User: The target is a DUF4382 domain-containing protein from Roseivirga: MKKLILSTFALLLVLSCSDEPAPFEAYPQTHDIRFTIEASDKRGSEIDLDIEGDNLDISWRSSSNDNLPLDISYPNTTVAYLTIATINYRDLSEVQVGVPFEPYTIKMTIRVDDEIVESKEVTISESGQVDFVNYSFQ

The starting binder is an antibody Fv: VH: EVQLVQSGAEVKKPGESLKISCKGSGYTFTNHDIGWVRQMPGKGLEWMGIIEPSDSDTRYSPSFQGQVTISADKSISTAYLQWSSLKASDTAMYYCARTRHFLREIQFWGQGTLVTVSS VL: DIQMTQSPSSLSASVGDRVTITCRASQSVKMEFNWYQQKPGKAPKLLIYAADNLSSGVPSRFSGSGSGTDFTLTISSLQPEDFATYYCQQTYSYPATFGQGTKVEVK

The two are predicted to dock like this:
């Protein structure tokens, strides 16, 4: 019965070795974080970028309405567990009385260490429309 | 570390003026909006109004329009809530609130300023 | 103004219970809807924004759902630190009104 005893012992060792540390124990981490927005048309916009978490509050807010395409990077950024990176977008297309709104698309993308972690393609179909995309570091 | 530090508790009489403050630190003050929320003793939260510190654009709840003044001094990263003539019914906790500009959720709260108005 | 009505006004629960709180808006607020937690003597804390997005640092036992007029906050397994008052808020239009609150008490 030596084979059965060895199999039982090996199974117990495998079960003992399957424990992994909680995700928060792998933090803090350092990453390159990049935000991009592409658009199908040249439109006015208002944009906020945020990276918010324990001991971190990075923000960028547009100062004009001419922001597309957007490409802003935050290299070597140290983040805690459950930090959130966010792109916020508001349409500021010019409104003309009696002229229907012309829909367009935007693509908001968050990259971490050159890999896409979130991407959202949105049709902007009304004046002042707001949308966002976010990524949580877990 | 993001902080919103409010001025200390106030004990006032009806008819007196009052200006309370909220100083923001640990972030770019003009990148976020500052709101004010009232909580009367034992009651829920009431949205009072909001200011955009970058251009001082201000919005009030109809219940507070003409009753209070919201202002900001971006050179010292400070927002204010102000009464020209307090009433006993103004007795409450007042929170300042860092608010996301677009989605308008309150991300951070001040510690609160207790205002007591009694004869 | 958009009226926000929470249900229930209070509830009693035990650690480990699944807790559900609802909020109804008097008109559609689409997804512009938030949940806050407040403990006695402390400022509120954001839990959920845009109906179903967890705020930074909020544990996954909290979840939000709904759109339009009917919204739900769920705590999948209540913890000792979750005994508090919870408030909903719409931010679709000014004034950005709150619900009246739901107190979650120990059973």
């Amino acid at each position: 019965m030596k084979k059965l005893i060895l199999s039982t012992f090996a199974l117990l060792l495998v079960l003992s070795c399957s424990d992994e540390p909680a995700p928060f124990e792998a933090y803090p981490q350092t990453h390159d974080i990049r935000f991009t927005i592409e658009a199908s048309d040249k439109r006015g916009s208002e944009i906020d970028l945020d990276i918010e978490g324990d001991n971190l509050d990075i923000s960028w807010r547009s100062s004009s309405n001419d922001n597309l395409p957007l490409d802003i990077s935050y290299p070597n950024t140290t983040v805690a567990y459950l930090t959130i990176a966010t792109i916020n977008y508001r349409d500021l297309s010019e409104v003309q009385v009696g002229v229907p709104f012309e829909p367009y698309t935007i693509k908001m993308t968050i990259r971490v260490d050159d890999e896409i972690v979130e991407s959202k393609e949105v049709t902007i179909s009304e004046s002042g429309q707001v949308d966002f995309v976010n990524y949580s570091f877990q | 570390e993001v902080q919103l530090v409010q001025s200390g508790a106030e004990v006032k009489k009806p008819g007196e003026s009052l200006k309370i403050s909220c100083k923001g630190s640990g972030y770019t003050f003009t990148n976020h909006d500052i709101g004010w929320v009232r909580q009367m003793p034992g009651k829920g939260l009431e949205w009072m109004g909001i200011i955009e510190p970058s251009d001082s654009d201000t919005r009030y709840s109809p219940s507070f329009q003409g009753q209070v003044t919201i202002s900001a001094d971006k050179s010292i990263s400070t927002a204010y809530l102000q009464w020209s003539s307090l009433k006993a019914s103004d007795t409450a906790m007042y929170y300042c609130a860092r608010t996301r500009h677009f989605l308008r959720e309150i991300q951070f709260w001040g510690q609160g300023t207790l205002v007591t108005v009694s004869s | 103004d958009i009226q926000m009505t929470q249900s229930p006004s209070s509830l009693s629960a035990s650690v480990g219970d699944r807790v559900t709180i609802t909020c109804r808006a008097s008109q559609s607020v689409k997804m512009e809807f938030n949940w806050y937690q407040q403990k006695p003597g402390k400022a509120p804390k954001l839990l959920i924004y845009a109906a179903d997005n967890l705020s930074s640092g909020v544990p996954s036992r909290f979840s939000g759902s709904g759109s339009g007029t009917d919204f739900t906050l769920t705590i999948s397994s209540l913890q000792p630190e979750d005994f508090a008052t919870y408030y909903c808020q719409q931010t679709y239009s000014y004034p950005a009104t709150f619900g009246q609150g739901t107190k979650v008490e120990v059973k």

Where does it sit on the target?

Advisor: It lies against mostly β-strand surface. Numbering sequentially along each chain, the VH loops meet the target's acidic Glu46, Asp48, Asp50, Glu52 and Asp57, along with Ser59, Arg61, Asn88 and Arg90. VL reaches the target's Ile84, Glu126, Phe132 and Asn134.

All structures here are computer models, and the effects on binding are predicted from them, not measured. Each variant is compared with the baseline, the best design so far.

User: Can I order VH F102H without worrying about losing binding?

Advisor: No, predicted binding drops sharply. VH Phe102, in CDR-H3, rests against the target's Glu46, Ile47, Asp48, Asn88 and Arg90. With histidine, the model finds no reliable placement for the antibody. Although those neighbors are mostly polar, their carbon atoms may form a surface that suits a nonpolar side chain better than an imidazole ring.

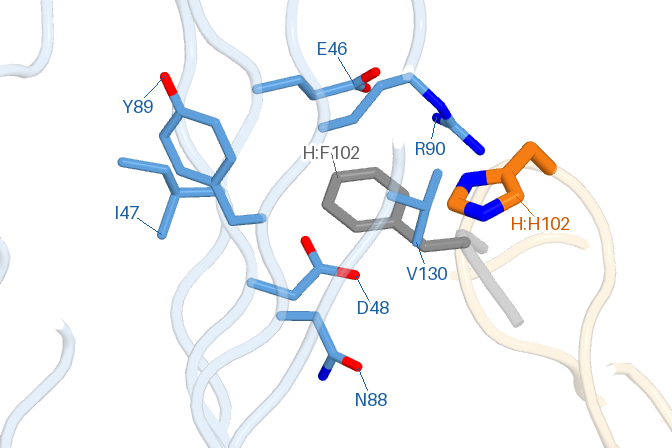
VH F102H overlaid on the earlier pose near target Glu46, Asp48, Asn88 and Arg90, with the old side chain gray, the new one orange and target residues blue. Dashes in these pictures mark polar contacts in a single prediction; the discussion ignores those that don't recur across predictions.

User: Would the VH L103V variant bind more weakly than the baseline, or more strongly?

Advisor: Much more weakly, the prediction says. VH Leu103, next along the loop, packs against the target's Phe132, and the valine variant has no convincing bound arrangement. Valine is also hydrophobic but shorter, so it may not reach the ring.

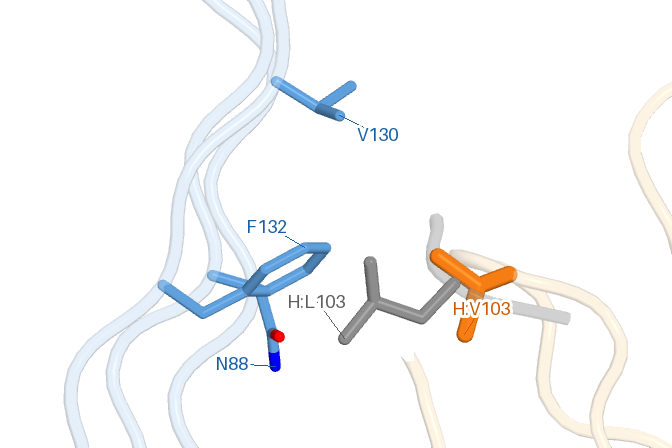
VH L103V with target Asn88, Val130 and Phe132.

User: What is the expected effect of VH N31T, R98Y and R100S together?

Advisor: They are expected to diminish binding greatly. In the baseline, VH Asn31 in CDR-H1 hydrogen-bonds to target Ser59. In CDR-H3, Arg98 forms salt bridges with target Glu52 and Asp57, and Arg100 with Asp50. The variant cannot be placed with confidence. Removing positive charges that face an acidic surface is a plausible cause, but this variant cannot separate the three mutations.

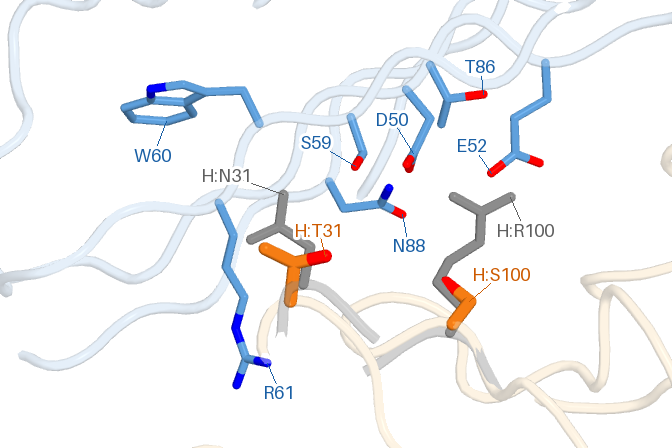
VH N31T and R100S overlaid on the earlier pose near target Asp50, Glu52, Ser59 and Arg61.

User: Can VH F102V be regarded as beneficial for engaging the target?

Advisor: Yes, it is predicted to be beneficial. Valine keeps the phenylalanine's packing partners, adds target Tyr89, and makes backbone hydrogen bonds to Asp48 and Arg90. VH His101 also gains a backbone bond to target Asp48, and VH Asn31 one to the backbone of Ser59.

A compact, β-branched residue favors an extended backbone and probably lets the loop lie closer to the target's strands. Unlike histidine, it also keeps the position nonpolar. F102V joins the baseline.

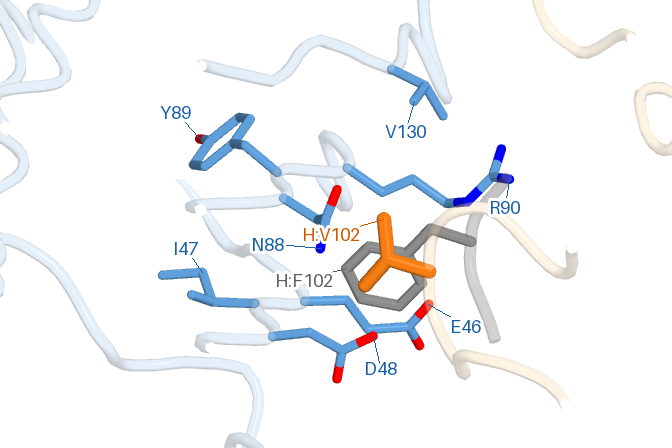
VH F102V among target Glu46, Ile47, Asp48, Asn88, Tyr89 and Arg90.

User: True or false: VH R100S on its own would boost affinity.

Advisor: False; predicted affinity falls steeply. In this baseline, VH Arg100 lies against target Asp50 and forms salt bridges with it and Glu52. Serine is short and uncharged, so it can replace neither the reach nor the charge, and no dependable complex emerges. This loss alone could account for the earlier triple variant's result.

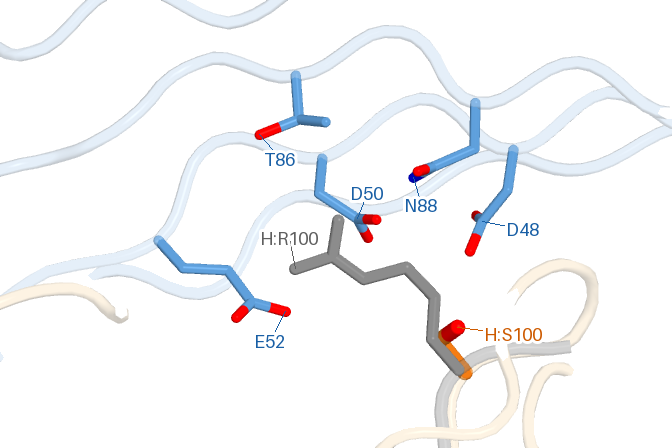
VH R100S with target Asp48, Asp50 and Glu52.

User: Does VH F108Y make the association less stable?

Advisor: No, computed stability is about the same. VH Phe108, at the end of CDR-H3, only grazes target Asp57, and tyrosine only grazes Asp57 and Glu52. The added hydroxyl seems to find no firm partner, so the baseline keeps phenylalanine.

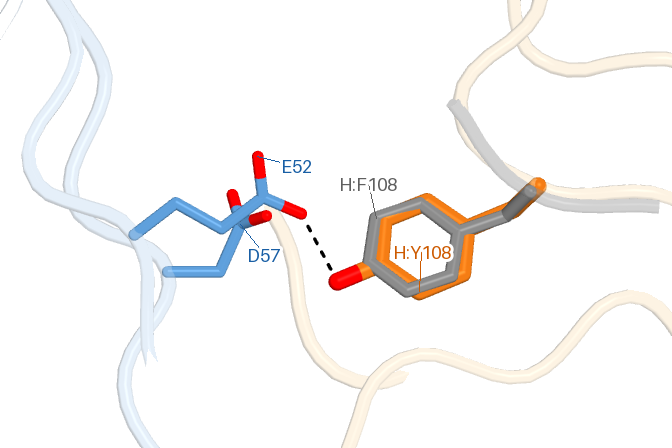
VH F108Y near target Glu52 and Asp57.

User: Can I order VH H32F without risking binding?

Advisor: Yes, binding is predicted to improve. VH His32, in CDR-H1, is only loosely in touch with target Asp50, Glu52, Asp57, Ser59 and Arg61. Phenylalanine settles against Ser59, and that firmer packing may explain the gain, which comes even though VH Arg100 loses its salt bridge to target Glu52. H32F is carried forward.

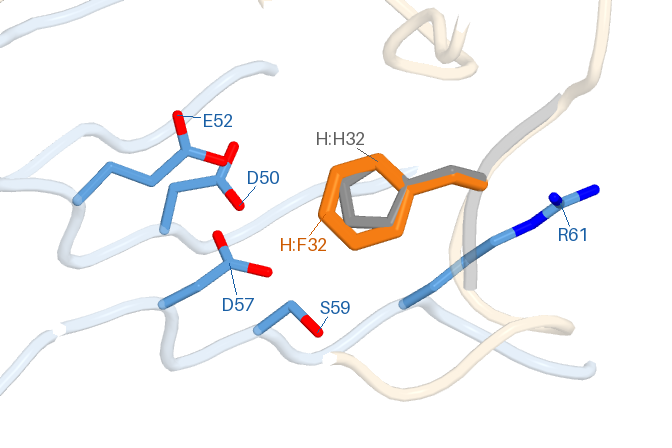
VH H32F with target Asp50, Glu52, Asp57, Ser59 and Arg61.

User: Would VL L54I bind more weakly or more strongly?

Advisor: Probably neither; the predictions are roughly equal. VL Leu54, in CDR-L2, just brushes target Ile84, and isoleucine makes no lasting contact. The salt bridge from VH Arg100 to target Glu52 returns without a clear benefit, which suggests it is secondary. The baseline is unchanged.

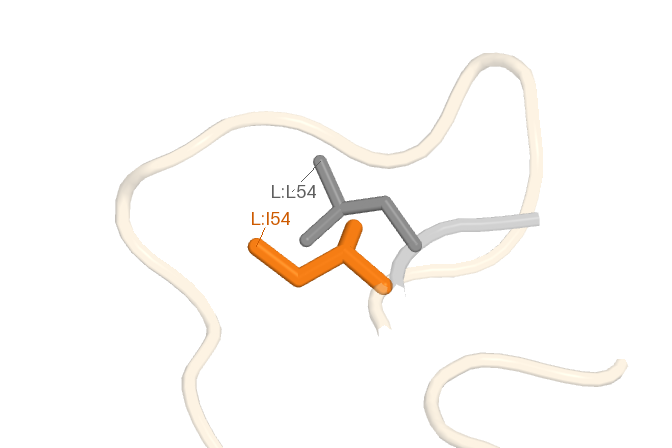
VL L54I, with no target residue close enough to draw.

User: In short, what is the expected effect of VH R100G?

Advisor: It is expected to diminish binding severely. VH Arg100 here packs against target Asp50 and Thr86 and keeps its salt bridge to Asp50. With glycine, the model settles on no trustworthy pose. Glycine may loosen the loop, but the similar result with serine points to the missing long, positive side chain.

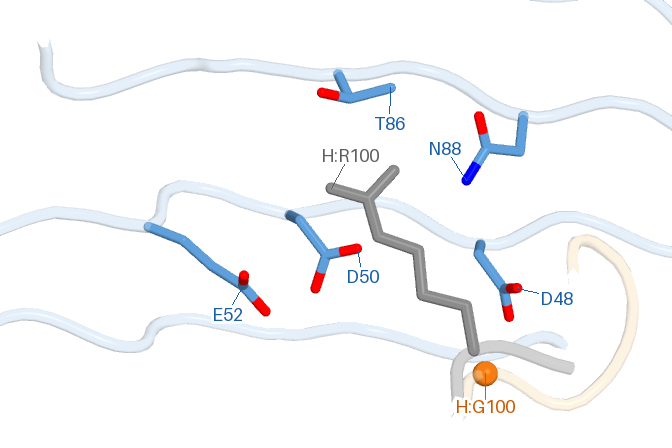
VH R100G overlaid on the earlier pose near target Asp48, Asp50, Glu52 and Thr86.

User: Can VL M31F be regarded as beneficial?

Advisor: Yes, the models show a benefit. VL Met31, in CDR-L1, has no consistent contact with the target, whereas phenylalanine packs against target Val130 and Phe132. A rigid aromatic ring probably covers this hydrophobic patch better than a flexible methionine. M31F enters the baseline.

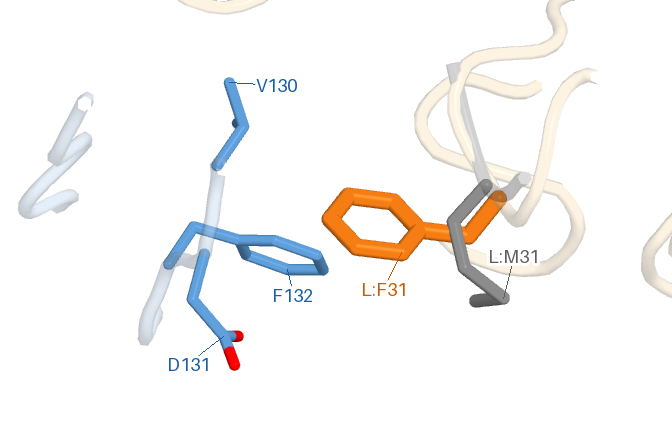
VL M31F with target Val130, Asp131 and Phe132.

User: True or false: VH N31E would raise affinity.

Advisor: False; modelled affinity goes far down. VH Asn31 hydrogen-bonds to both the side chain and backbone of target Ser59 and packs against Ser59 and Arg61. Glutamate holds no stable contact, even with that arginine, and VH Val102 loses its packing on target Ile47. Asparagine's short amide can both donate and accept hydrogen bonds, while the longer, charged glutamate only accepts them, which may explain the poor fit.

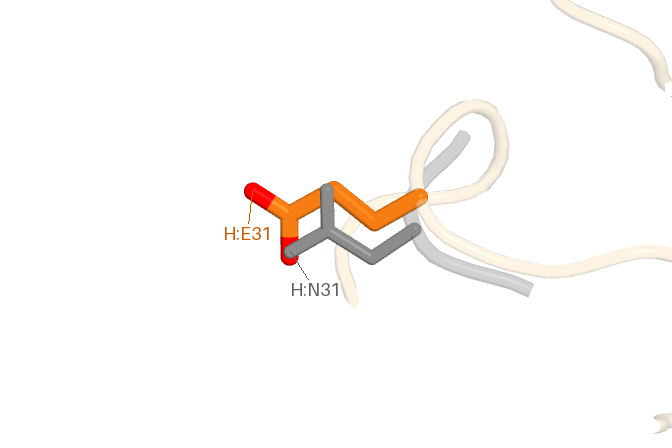
VH N31E with the old binder overlaid on the new pose, and no target residue close enough to draw.

User: Do VH R100T, VH V102E and VL N53I together make the association less stable?

Advisor: Yes, it is predicted to become far less stable, with no well-defined pose. The variant removes the VH Arg100 salt bridge to target Asp50 and puts a negative charge where VH Val102 nestles by target Glu46 and Asp48. It also replaces VL Asn53, in CDR-L2, which packs on target Phe132 and hydrogen-bonds to Asn134. Losing the arginine could be enough, so the cost of the other mutations is unknown.

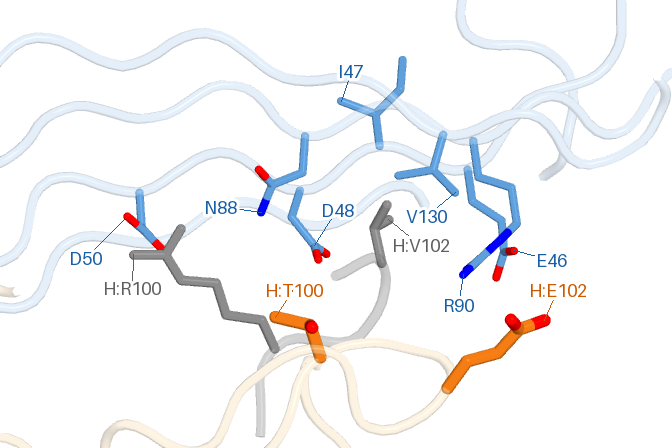
VH V102E and R100T overlaid on the earlier pose near target Glu46, Asp48, Asp50 and Arg90.

User: Can I order VH N31V without worrying about binding?

Advisor: No, a large drop is predicted. Valine's side chain cannot reproduce the hydrogen bonds from VH Asn31 to target Ser59, and the complex no longer models convincingly. With both a charged and a nonpolar replacement faring badly, this position seems to need the small, neutral amide.

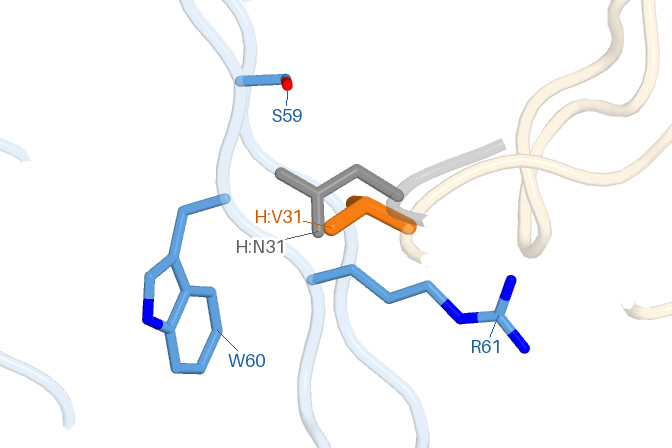
VH N31V overlaid on the earlier pose near target Ser59, Trp60 and Arg61.

User: Would a variant with VH D33Y, E52D and H101I bind more weakly or more strongly?

Advisor: More strongly, according to the prediction. In CDR-H1, VH Asp33 gives up its salt bridge to target Arg61, and the tyrosine only skims Arg61 and Glu46. In CDR-H2, the shorter VH Asp52 keeps the salt bridge that VH Glu52 makes to Arg61. VH Ile101 loses the histidine's hydrogen bond to target Glu46 but retains the backbone bond to Asp48, and packs on Asp48 as well as Glu46 and Arg61.

Elsewhere, VH Ser54 and the backbone of VH Thr30 gain hydrogen bonds to target Arg61, while VH Leu103 loses contact with target Val130. A better fit around Arg61 may be the reason for the gain, though no single mutation can take the credit. All three pass into the baseline.

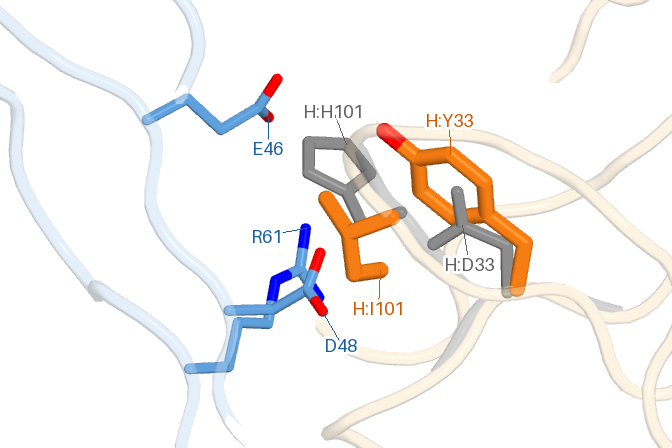
VH H101I and D33Y with target Glu46, Asp48 and Arg61.

User: What is the expected effect of VH R98K, VH R100D and VL N53G together?

Advisor: They are expected to weaken binding greatly. In the baseline, VH Arg98 pairs with target Asp57, VH Arg100 with Asp50, and VL Asn53 meets Phe132 and Asn134. The variant yields no credible pose. Lysine keeps the charge at 98, but aspartate at 100 would face an acidic surface, and glycine removes the VL side chain. Charge repulsion is a likely contributor, although the effects cannot be separated.

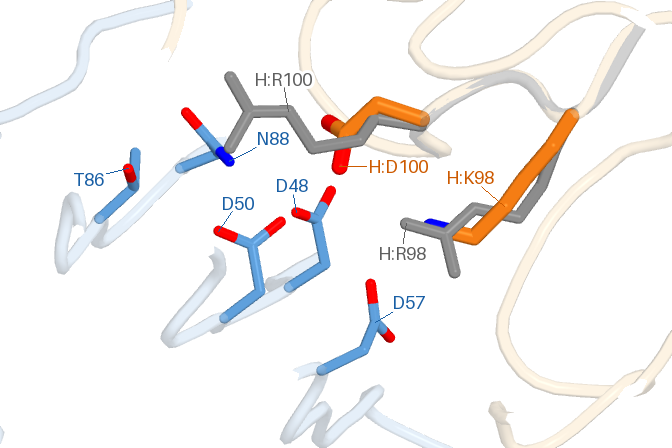
VH R100D and R98K overlaid on the earlier pose near target Asp48, Asp50 and Asp57.

User: Can VH T30V be regarded as beneficial?

Advisor: No, it is predicted to be inconsequential. VH Thr30, in CDR-H1, hydrogen-bonds to target Arg61 through its backbone, which valine does too. VH Tyr27 picks up packing on target Asp57 to no evident advantage. The baseline keeps threonine.

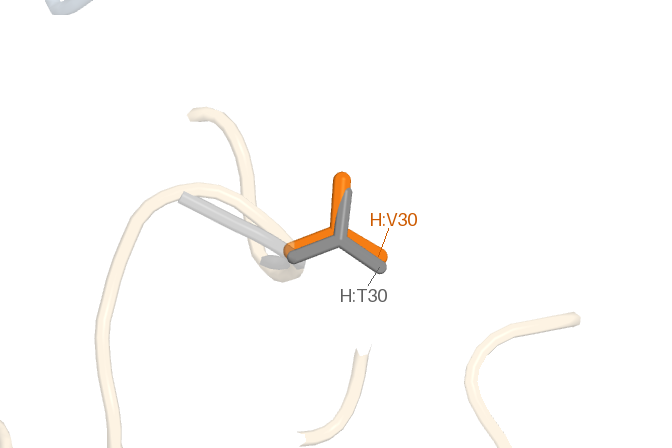
VH T30V, with no target residue near enough to draw.

User: Which design is best overall?

Advisor: The one carrying VH H32F, D33Y, E52D, H101I and F102V with VL M31F. Its modelled interface is confident, and its predicted binding is far better than the starting design's.

Its sequence is: VH: EVQLVQSGAEVKKPGESLKISCKGSGYTFTNFYIGWVRQMPGKGLEWMGIIDPSDSDTRYSPSFQGQVTISADKSISTAYLQWSSLKASDTAMYYCARTRIVLREIQFWGQGTLVTVSS VL: DIQMTQSPSSLSASVGDRVTITCRASQSVKFEFNWYQQKPGKAPKLLIYAADNLSSGVPSRFSGSGSGTDFTLTISSLQPEDFATYYCQQTYSYPATFGQGTKVEVK

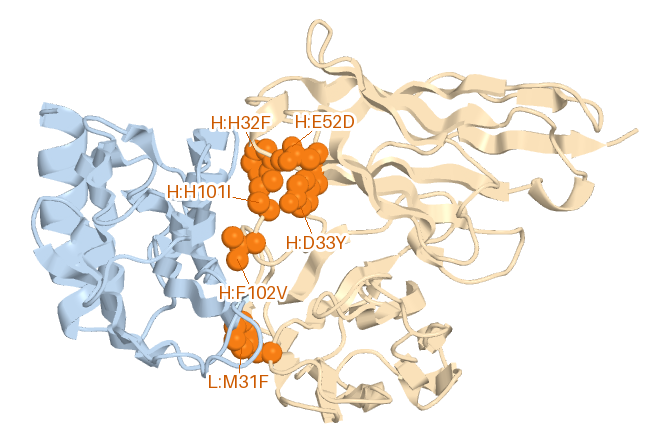
The final complex, with the target pale blue, the binder pale orange and side chains that differ from the start shown as orange spheres.

User: What does this target want from a binder?

Advisor: The predictions favor arginine at VH 100 against target Asp50, and asparagine at VH 31 to hydrogen-bond with Ser59. They favor a compact nonpolar residue at VH 102, valine being the best tried, with its backbone bonded to target Asp48 and Arg90. The target's Val130 and Phe132 patch suits hydrophobic side chains with enough reach, namely leucine at VH 103 and phenylalanine at VL 31. Phenylalanine also helps at VH 32, against target Ser59.

The best design surrounds target Arg61 with VH Asp52, Ser54 and Ile101, and keeps VH Arg98 on target Asp57 and VL Asn53 on Asn134, though none of these positions is tested alone. Conservative swaps at VH 30, VH 108 and VL 54 make little predicted difference.

The predictions argue against removing the positive side chain at VH 100, replacing VH Asn31, shortening VH Leu103, or putting a polar side chain at VH 102.